How can a small protein hold a surface that is greasy in one place and charged in the next? This site on a flowering-plant choline-phosphate cytidylyltransferase mixes hydrocarbon with acids, bases and exposed backbone, and a polar group stripped of water needs a new partner.

The target sequence: MANAKLNNNSCANSSSNTASSPPEDRPVRVYADGIYDLFHFGHARSLEQAKISFPNTYLLVGCCNDEVTHKYKGKTVMTEAERYESLRHCKWVDEVIPDAPWVMTQEFLDKHKIDFVAHDSLPYADASGAGNDVYEFVKSIGKFKETKRTEGISTSDIIMRIVKDYNQYVLRNLDRGYSRKDLGVSYVKA

Our starting minibinder, 85 residues long: DSRRDLERAFDNFNALLDEVAKRGFEALKLRQIVNFTRNGREHELIMELEEMPVESPSGHSYIIRSYLDGEEIEELEFTLYDDDR

Computed backbone of the complex, before any changes:
């Protein structure tokens, strides 16, 4: 009974240039990560794509905390707790991983037994200095599943819409002769 | 008509915001000055858009400040991102 693991040498590396084969005897563990600020249907549709990428998928979603996000990307509208909770209520998400790493490593994939990582294929610049694409490692090992962005929706589009609507509110109150105090009480951060 | 002039000025400023969001105007300070008359008195509205120092290479922070006759009436800070990660 000892040394059953020595039989792993029978799995000699017969390398292939194709993507990794998914497991057939258990759910495929697919990981998507991001910030998910002002969670919207574009986020939900990308997660749907990840969830349906295999017939039997367990979708893990990593969400970066505020400290990492503010350091490498910028300020968010929602707090990390709000962003995690929004994801927990998305029907496609099986598990939320808080404090997700900015750049994935083999150790992270092994820890969570991640079979594939889902994201759009556009390079995402790495402000931490690791390279031109934070997903390059995952792509290089054949574990990347491409999703497609939903056109016409983004967190920035929502923010811009709110900013423009606020400007129209300011205009209307100037037209009515409201004082600065009446107009300046509201503060909008995005 | 001064009401229409104000409406046009805000519409123009919002169109400018759309151009900035396309990421073609880094380190940009834009100013729009509108002179208008209300109740026989002349007024000056200044609307400014300024990009604040970059906290990270993928985020762009902006501030809108508006002044009516030299008095600040609006200050609005927001951040836009290159993608929707």
């Amino acid at each position: 009974m000892a040394n059953a693991k020595l039989n792993n040498n029978s799995c000699a590396n017969s390398s292939s240039n194709t993507a990794s084969s998914p497991p057939e005897d258990r759910p495929v563990r697919v990981y998507a990560d991001g910030i998910y600020d002002l969670f919207h249907f574009g986020h939900a549709r990308s997660l749907e794509q990840a969830k349906i990428s295999f017939p039997n998928t367990y979708l893990l979603v990593g969400c970066c905390n505020d400290e990492v996000t503010h350091k490498y990307k910028g300020k968010t509208v929602m707090t990390e707790a709000e962003r995690y909770e929004s994801l927990r209520h998305c029907k496609w998400v099986d598990e939320v991983i808080p404090d997700a790493p900015w750049v994935m490593t083999q150790e992270f994939l092994d820890k969570h037994k991640i079979d594939f990582v889902a994201h759009d294929s556009l390079p995402y610049a790495d402000a931490s200095g690791a390279g031109n694409d934070v997903y390059e490692f995952v792509k290089s090992i054949g574990k990347f599943k491409e999703t497609k962005r939903t056109e016409g929706i983004s967190t920035s589009d929502i923010i811009m819409r709110i900013v423009k609507d606020y400007n129209q509110y300011v205009l209307r109150n100037l037209d009515r002769g409201y004082s600065r105090k009446d107009l300046g009480v509201s503060y909008v951060k995005a | 008509d001064s009401r229409r002039d104000l409406e046009r000025a805000f519409d123009n400023f919002n169109a400018l915001l759309d151009e900035v969001a396309k990421r073609g105007f880094e380190a940009l300070k834009l100013r729009q000055i509108v002179n208008f008359t209300r109740n026989g008195r002349e007024h000056e509205l200044i609307m400014e858009l300024e990009e604040m120092p970059v906290e990270s290479p993928s985020g762009h922070s902006y501030i809108i400040r508006s002044y009516l006759d030299g008095e600040e009436i609006e200050e609005l800070e927001f951040t836009l991102y290159d993608d929707d990660r």

Nobody has measured binding here; every structure and outcome is computed. Each mutant is compared with its parent, the best design so far, and only an improvement is carried forward.

## Mutant 1: Arg38 and Asp84

What happens to predicted affinity if we change the binder's arginine 38 to leucine and aspartate 84 to serine?

Prediction: Affinity decreases.

On strand 1, leucine trades a salt bridge to target Asp175 for contact with target Tyr178. In the tail, serine hydrogen-bonds to target His119 and Arg149 in place of His40 and Thr155. Either exchange could be responsible.

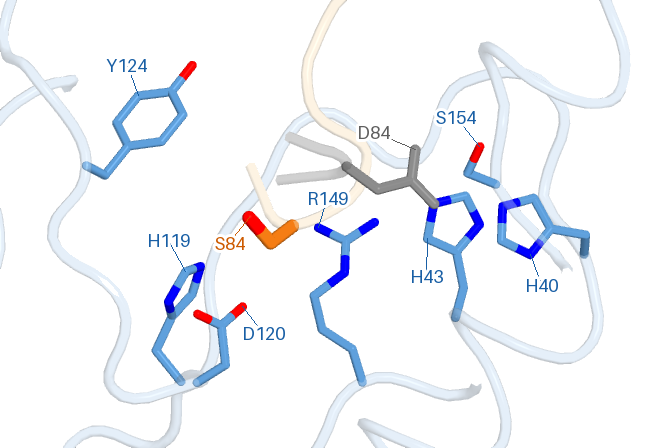
Aspartate 84 to serine, with the old side chain gray, the new one orange, and target residues including His40, His119 and Arg149 blue. In every panel, a dashed line is a polar contact in that particular model; the text counts only contacts that most of the models share.

## Mutant 2: Gly59

Does glycine 59 to lysine make a stronger binder, a weaker one, or neither?

Prediction: Essentially no change, so the parent stays.

The strand 3 glycine makes a backbone hydrogen bond with target Lys73, whereas lysine only grazes Lys73 and Gly74. Binder Ser56 also loses its bonds nearby. The contacts do not explain why this costs so little.

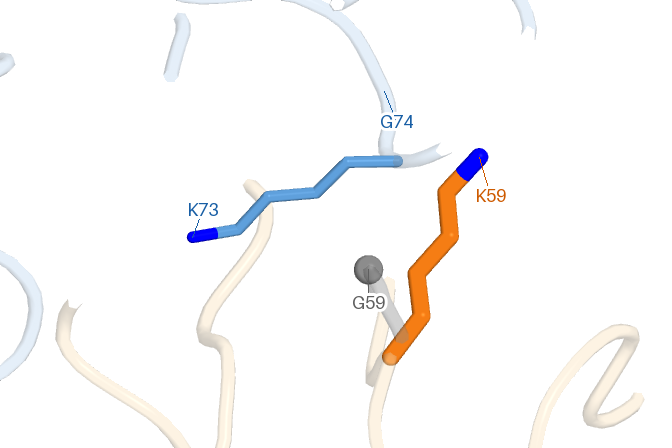
Glycine 59 to lysine, beside target Lys73 and Gly74.

## Mutant 3: Thr79

True or false: threonine 79 to glycine would favor binding?

Prediction: False; it is expected to disfavor binding.

Neither residue has much contact with the target. Glycine is a poor strand former, however, and may loosen strand 4. Binder Ser56 and Pro57 also lose contacts, although binder His60 gains a backbone bond.

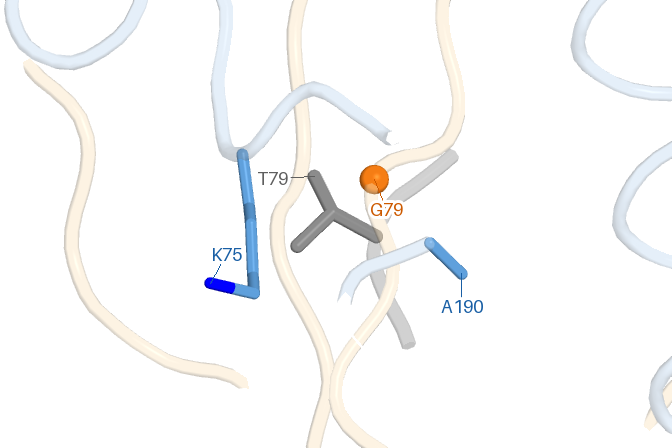
Threonine 79 to glycine, near target Lys75 and Ala190.

## Mutant 4: Ser56 and Ser58

How does modelled affinity respond to serine 56 to alanine with serine 58 to tyrosine?

Prediction: Affinity increases, and this mutant becomes the parent.

Both loop serines hydrogen-bond to the target's backbone. In their place, Ala56 rests against target Tyr72 and Lys73, while Tyr58 meets target Tyr72 and Trp102 and bonds backbone to backbone with Tyr72. Covering those rings plausibly helps, though we cannot divide the credit between the substitutions.

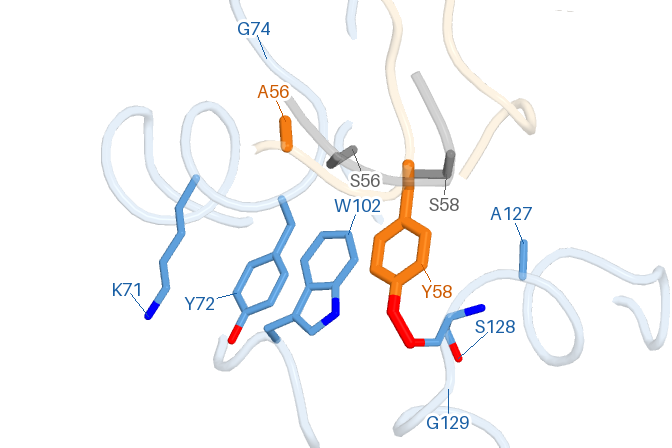
Serine 56 to alanine and serine 58 to tyrosine, near target Tyr72 and Trp102.

## Mutant 5: Ala21 and Leu76

Stronger, weaker or unchanged: where would you put alanine 21 to serine with leucine 76 to aspartate?

Prediction: A weaker binder.

Position 21, on helix 1, brushes target Met160 either way. Leu76, on strand 4, lies against target Val163 and Tyr166, and aspartate largely gives up that contact. A charge facing this nonpolar patch is the likelier culprit, though it is not tested alone.

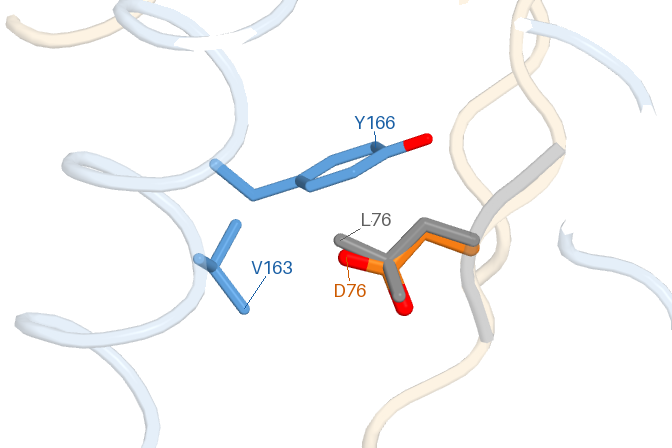
Leucine 76 to aspartate, opposite target Val163 and Tyr166.

## Mutant 6: Ile33 and Arg38

Is it true that isoleucine 33 to threonine with arginine 38 to valine would favor binding?

Prediction: False; computed binding weakens.

Both sit on strand 1, where position 33 has no lasting target contact. Valine still touches target Tyr178 but cannot make this parent's salt bridges to target Asp175 and Asp182. That loss may matter, but so might an effect of threonine on the fold.

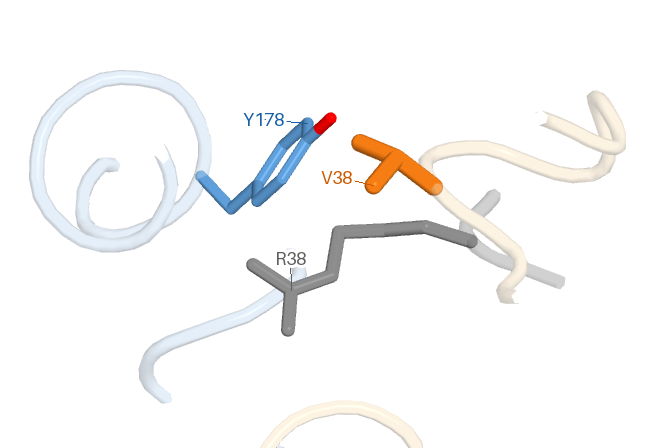
Arginine 38 to valine near target Tyr178, with the old binder superimposed on the new pose.

## Mutant 7: Tyr81

What does tyrosine 81 to phenylalanine do to predicted affinity?

Prediction: Nothing discernible, and tyrosine stays.

Removing this strand 4 hydroxyl removes hydrogen bonds to target Asp37 and the Lys75 backbone. The ring still leans on target Lys73, and the backbone bond to target Ser156 survives. Perhaps the hydroxyl's bonds only repay the cost of leaving water.

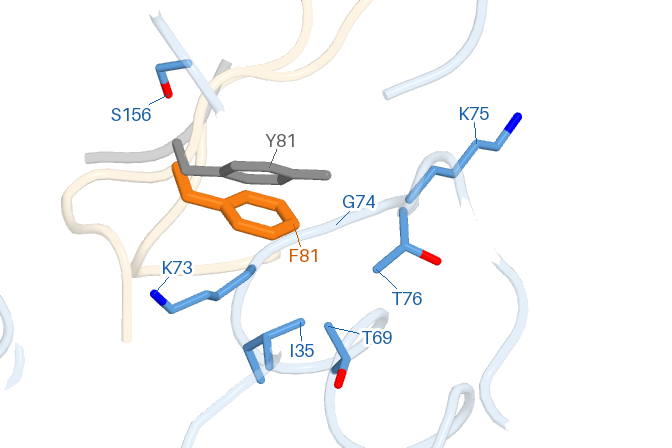
Tyrosine 81 to phenylalanine, among target Lys73, Gly74, Thr76 and Ser156.

## Mutant 8: Phe78

Which bin takes phenylalanine 78 to tryptophan: stronger, weaker or no change?

Prediction: A weaker binder.

From strand 4, phenylalanine covers target Ile159 and Val163. Tryptophan keeps both and adds Met160, so lost contact is no explanation. The larger ring may simply fit less comfortably against the target's helix.

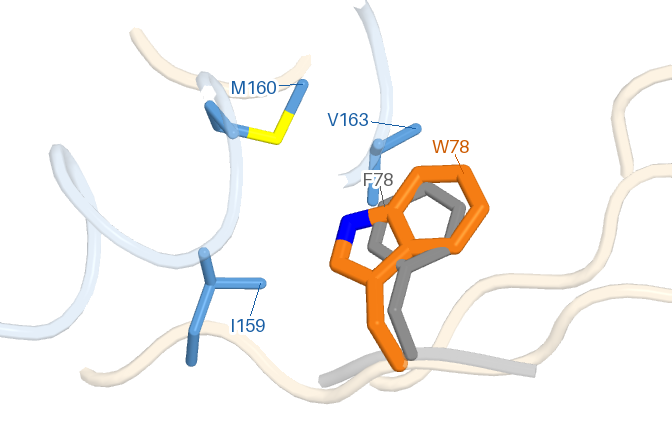
Phenylalanine 78 to tryptophan, against target Ile159, Met160 and Val163.

## Mutant 9: Arg38

True or false: arginine 38 to histidine would improve on the parent?

Prediction: False; modelled binding suffers.

Histidine only skims the target from Leu174 to Gly177, losing the salt bridges to Asp175 and Asp182 and the contact with Tyr178. Shorter and mostly neutral, it probably lacks the reach and charge to replace arginine.

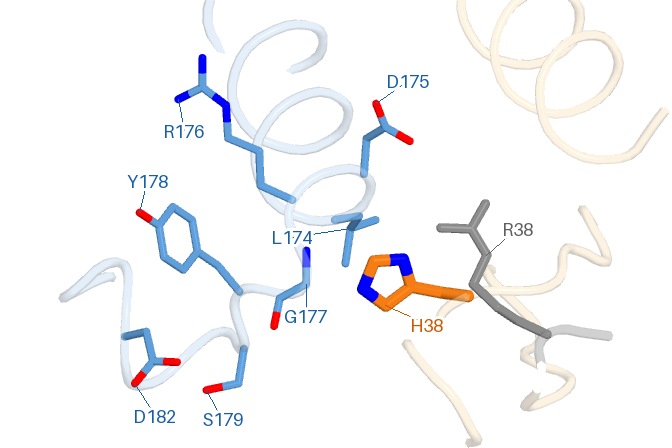
Arginine 38 to histidine, near target Asp175, Tyr178 and Asp182.

## Mutant 10: Tyr58

How does tyrosine 58 to phenylalanine affect computed affinity?

Prediction: There is no discernible effect, and the parent keeps tyrosine.

Phenylalanine preserves the loop's contacts with target Tyr72 and Trp102, including the backbone bond to Tyr72, and also meets Gly129. None of this requires a hydroxyl, which appears dispensable.

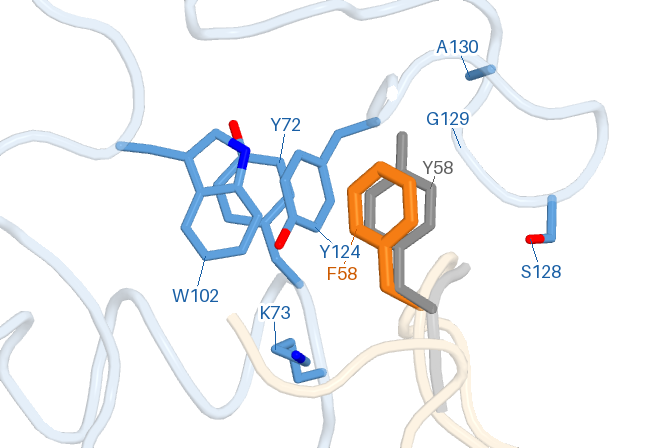
Tyrosine 58 to phenylalanine, beside target Tyr72, Trp102 and Gly129.

## Mutant 11: Arg38

Does arginine 38 to valine, on its own, leave the binder stronger, weaker or unchanged?

Prediction: Weaker.

Valine retains contact with target Tyr178 and forfeits the salt bridges to Asp175 and Asp182. This substitution is therefore harmful even without its partner from mutant 6. Together with histidine, it suggests that this acidic patch prefers a long, positive side chain.

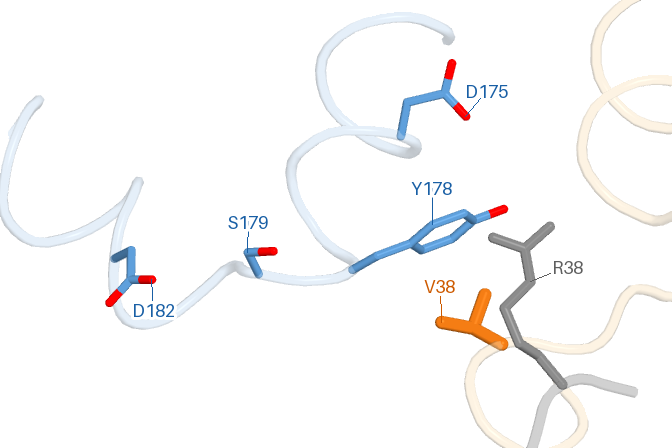
Arginine 38 to valine, with target Asp175, Tyr178 and Asp182.

## Mutant 12: Leu6 and Ile73

True or false: leucine 6 to tyrosine with isoleucine 73 to tyrosine would favor binding?

Prediction: False; it is expected to disfavor binding greatly.

Both original residues make only glancing contact. Tyr6, on helix 1, now reaches target Leu171 and hydrogen-bonds to Asp175, while Tyr73, on strand 4, meets target Val170, Leu174 and Arg180. Yet binder Phe10 loses target Val170. Crowding by either ring is possible, but the contacts hardly explain so large a drop.

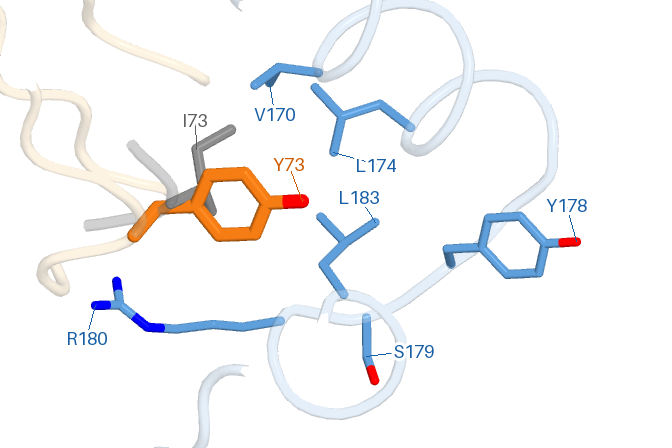
Isoleucine 73 to tyrosine, near target Val170, Leu174 and Arg180.

## Mutant 13: Leu6 and Phe10

Where does predicted affinity go with leucine 6 to isoleucine and phenylalanine 10 to tryptophan?

Prediction: It falls.

On helix 1, Ile6 settles against target Leu171. Trp10 keeps target Asn167 and Leu171 but exchanges Val170 for the more polar Lys164 and Gln168. Leaving that nonpolar partner may be costly, although isoleucine could share the blame.

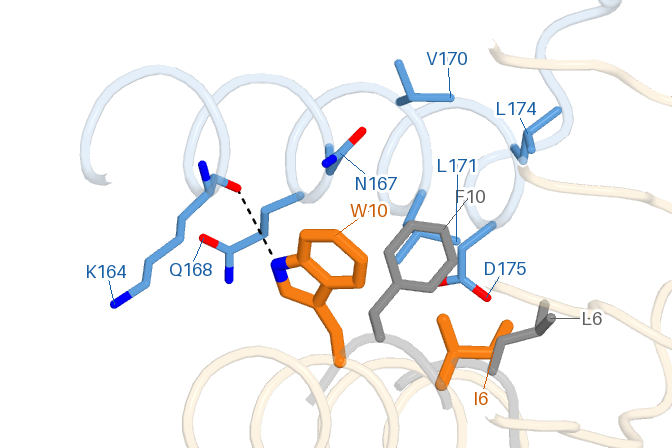
Leucine 6 to isoleucine and phenylalanine 10 to tryptophan, along target Asn167, Val170 and Leu171.

## Mutant 14: Ser66

How would you sort serine 66 to tyrosine: stronger, weaker or no change?

Prediction: A stronger binder, which becomes the parent.

Serine, on strand 3, has no steady target contact, whereas tyrosine reaches target Val170. The ring probably fills unused space over a hydrophobic surface. Nearby, binder Arg38 gains a hydrogen bond to the backbone of target Leu174, and binder Glu74 gains one to target Tyr166.

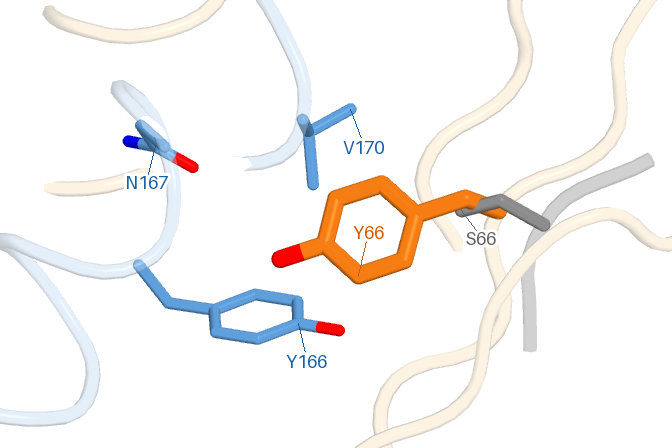
Serine 66 to tyrosine, facing target Tyr166, Asn167 and Val170.

## Mutant 15: Glu74

Is it true that glutamate 74 to alanine would favor binding?

Prediction: False; modelled binding is about the same, and glutamate stays.

Alanine loses this strand 4 hydrogen bond to target Tyr166 and most contact with that ring. The bond seems to be worth little, perhaps because water serves both partners equally well.

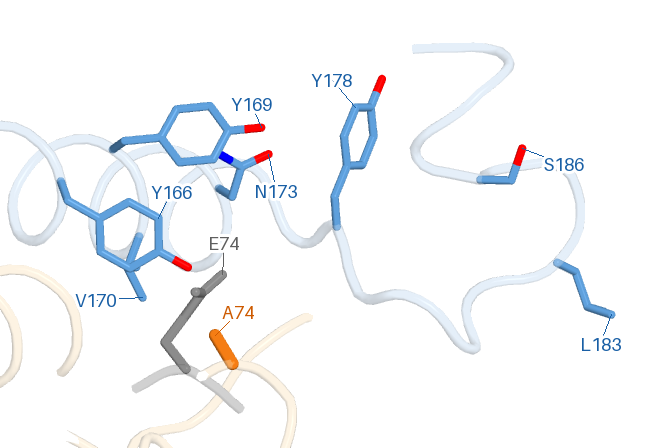
Glutamate 74 to alanine, near target Tyr166, Tyr169 and Val170.

## Mutant 16: Leu17 and Ile64

What is the effect on computed affinity of leucine 17 to lysine with isoleucine 64 to leucine?

Prediction: Affinity decreases sharply.

Position 17 on helix 1 and position 64 on strand 3 scarcely reach the target around Met160 and Val163, before or after. Elsewhere, binder Leu6, Phe10 and Asn14 all lose contacts. Disturbed packing inside the binder may shift helix 1, through the new charge, the altered branching or both.

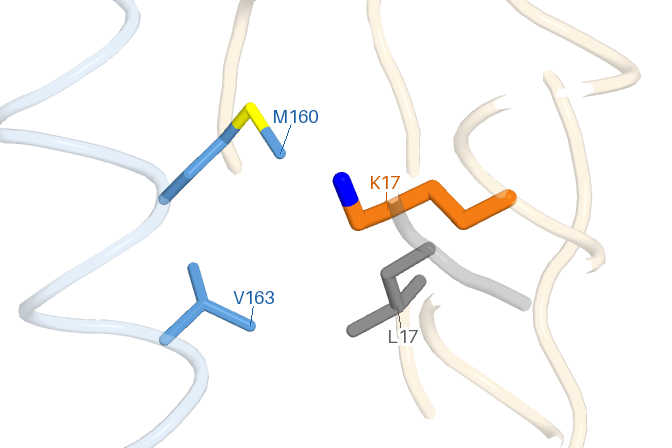
Leucine 17 to lysine, near target Met160 and Val163.

## Mutant 17: Glu74 and Arg85

Stronger, weaker or unchanged: what of glutamate 74 to valine with arginine 85 to lysine?

Prediction: Essentially unchanged, so neither substitution is kept.

Valine replaces the hydrogen bond to target Tyr166 with nonpolar contact on Tyr166 and Val170. At the binder's tip, lysine loses bonds to target Trp102 and Tyr135 but keeps the Asp33 salt bridge and Ile35 backbone bond. Those may suffice, or the substitutions may offset each other.

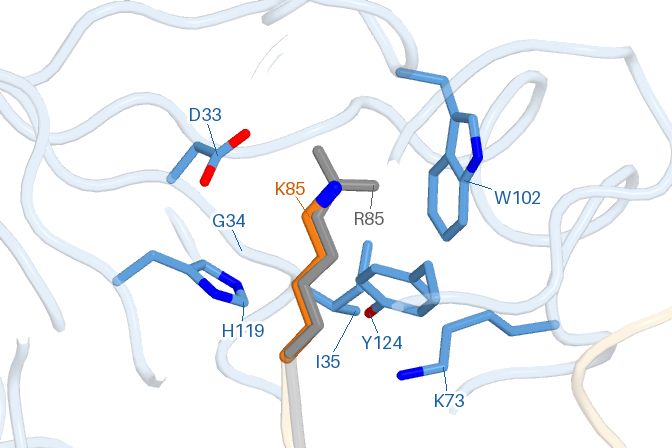
Arginine 85 to lysine, among target Asp33, Ile35, Trp102 and Tyr124.

## The design and its site

The best design is mutant 14, which carries serine 56 to alanine, serine 58 to tyrosine and serine 66 to tyrosine, and is predicted to bind far better than the start.

Its sequence: DSRRDLERAFDNFNALLDEVAKRGFEALKLRQIVNFTRNGREHELIMELEEMPVEAPYGHSYIIRYYLDGEEIEELEFTLYDDDR

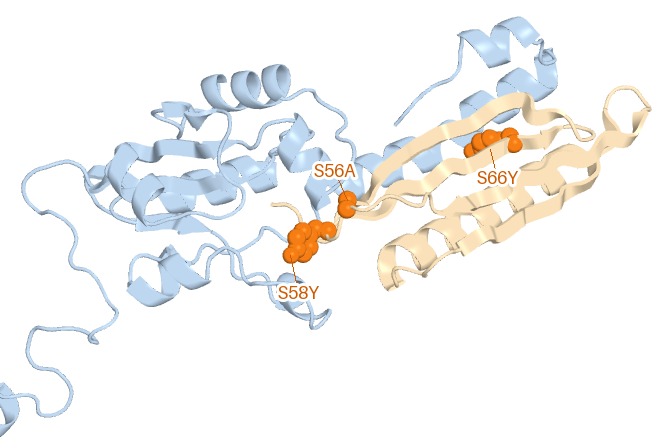
The final complex, with the target pale blue, the binder pale orange and side chains that differ from the start as orange spheres.

What, then, does this target want? The predictions favor a fitted hydrophobic face along the target's helix from Ile159 to Leu174, supplied by binder Leu6, Phe10, Leu76, Phe78 and Leu80 and extended by Tyr66. At target Tyr72 and Trp102, they favor binder Ala56 paired with an aromatic ring at 58. Tyrosine and phenylalanine serve about equally at binder positions 58 and 81.

Among the binder's polar residues, they favor Arg38 near the acidic end of that helix, although its salt bridges give way to a backbone hydrogen bond in the final model. Binder Asp84 and Arg85 find partners at target His40 and Asp33, but neither is tested alone, while position 74 is tolerant.

The predictions disfavor a shorter side chain at binder position 38, tryptophan at 78 and glycine at 79. Less certainly, because the substitutions come in pairs, they warn against charge at 17 or 76 and extra bulk at 6, 10 or 73.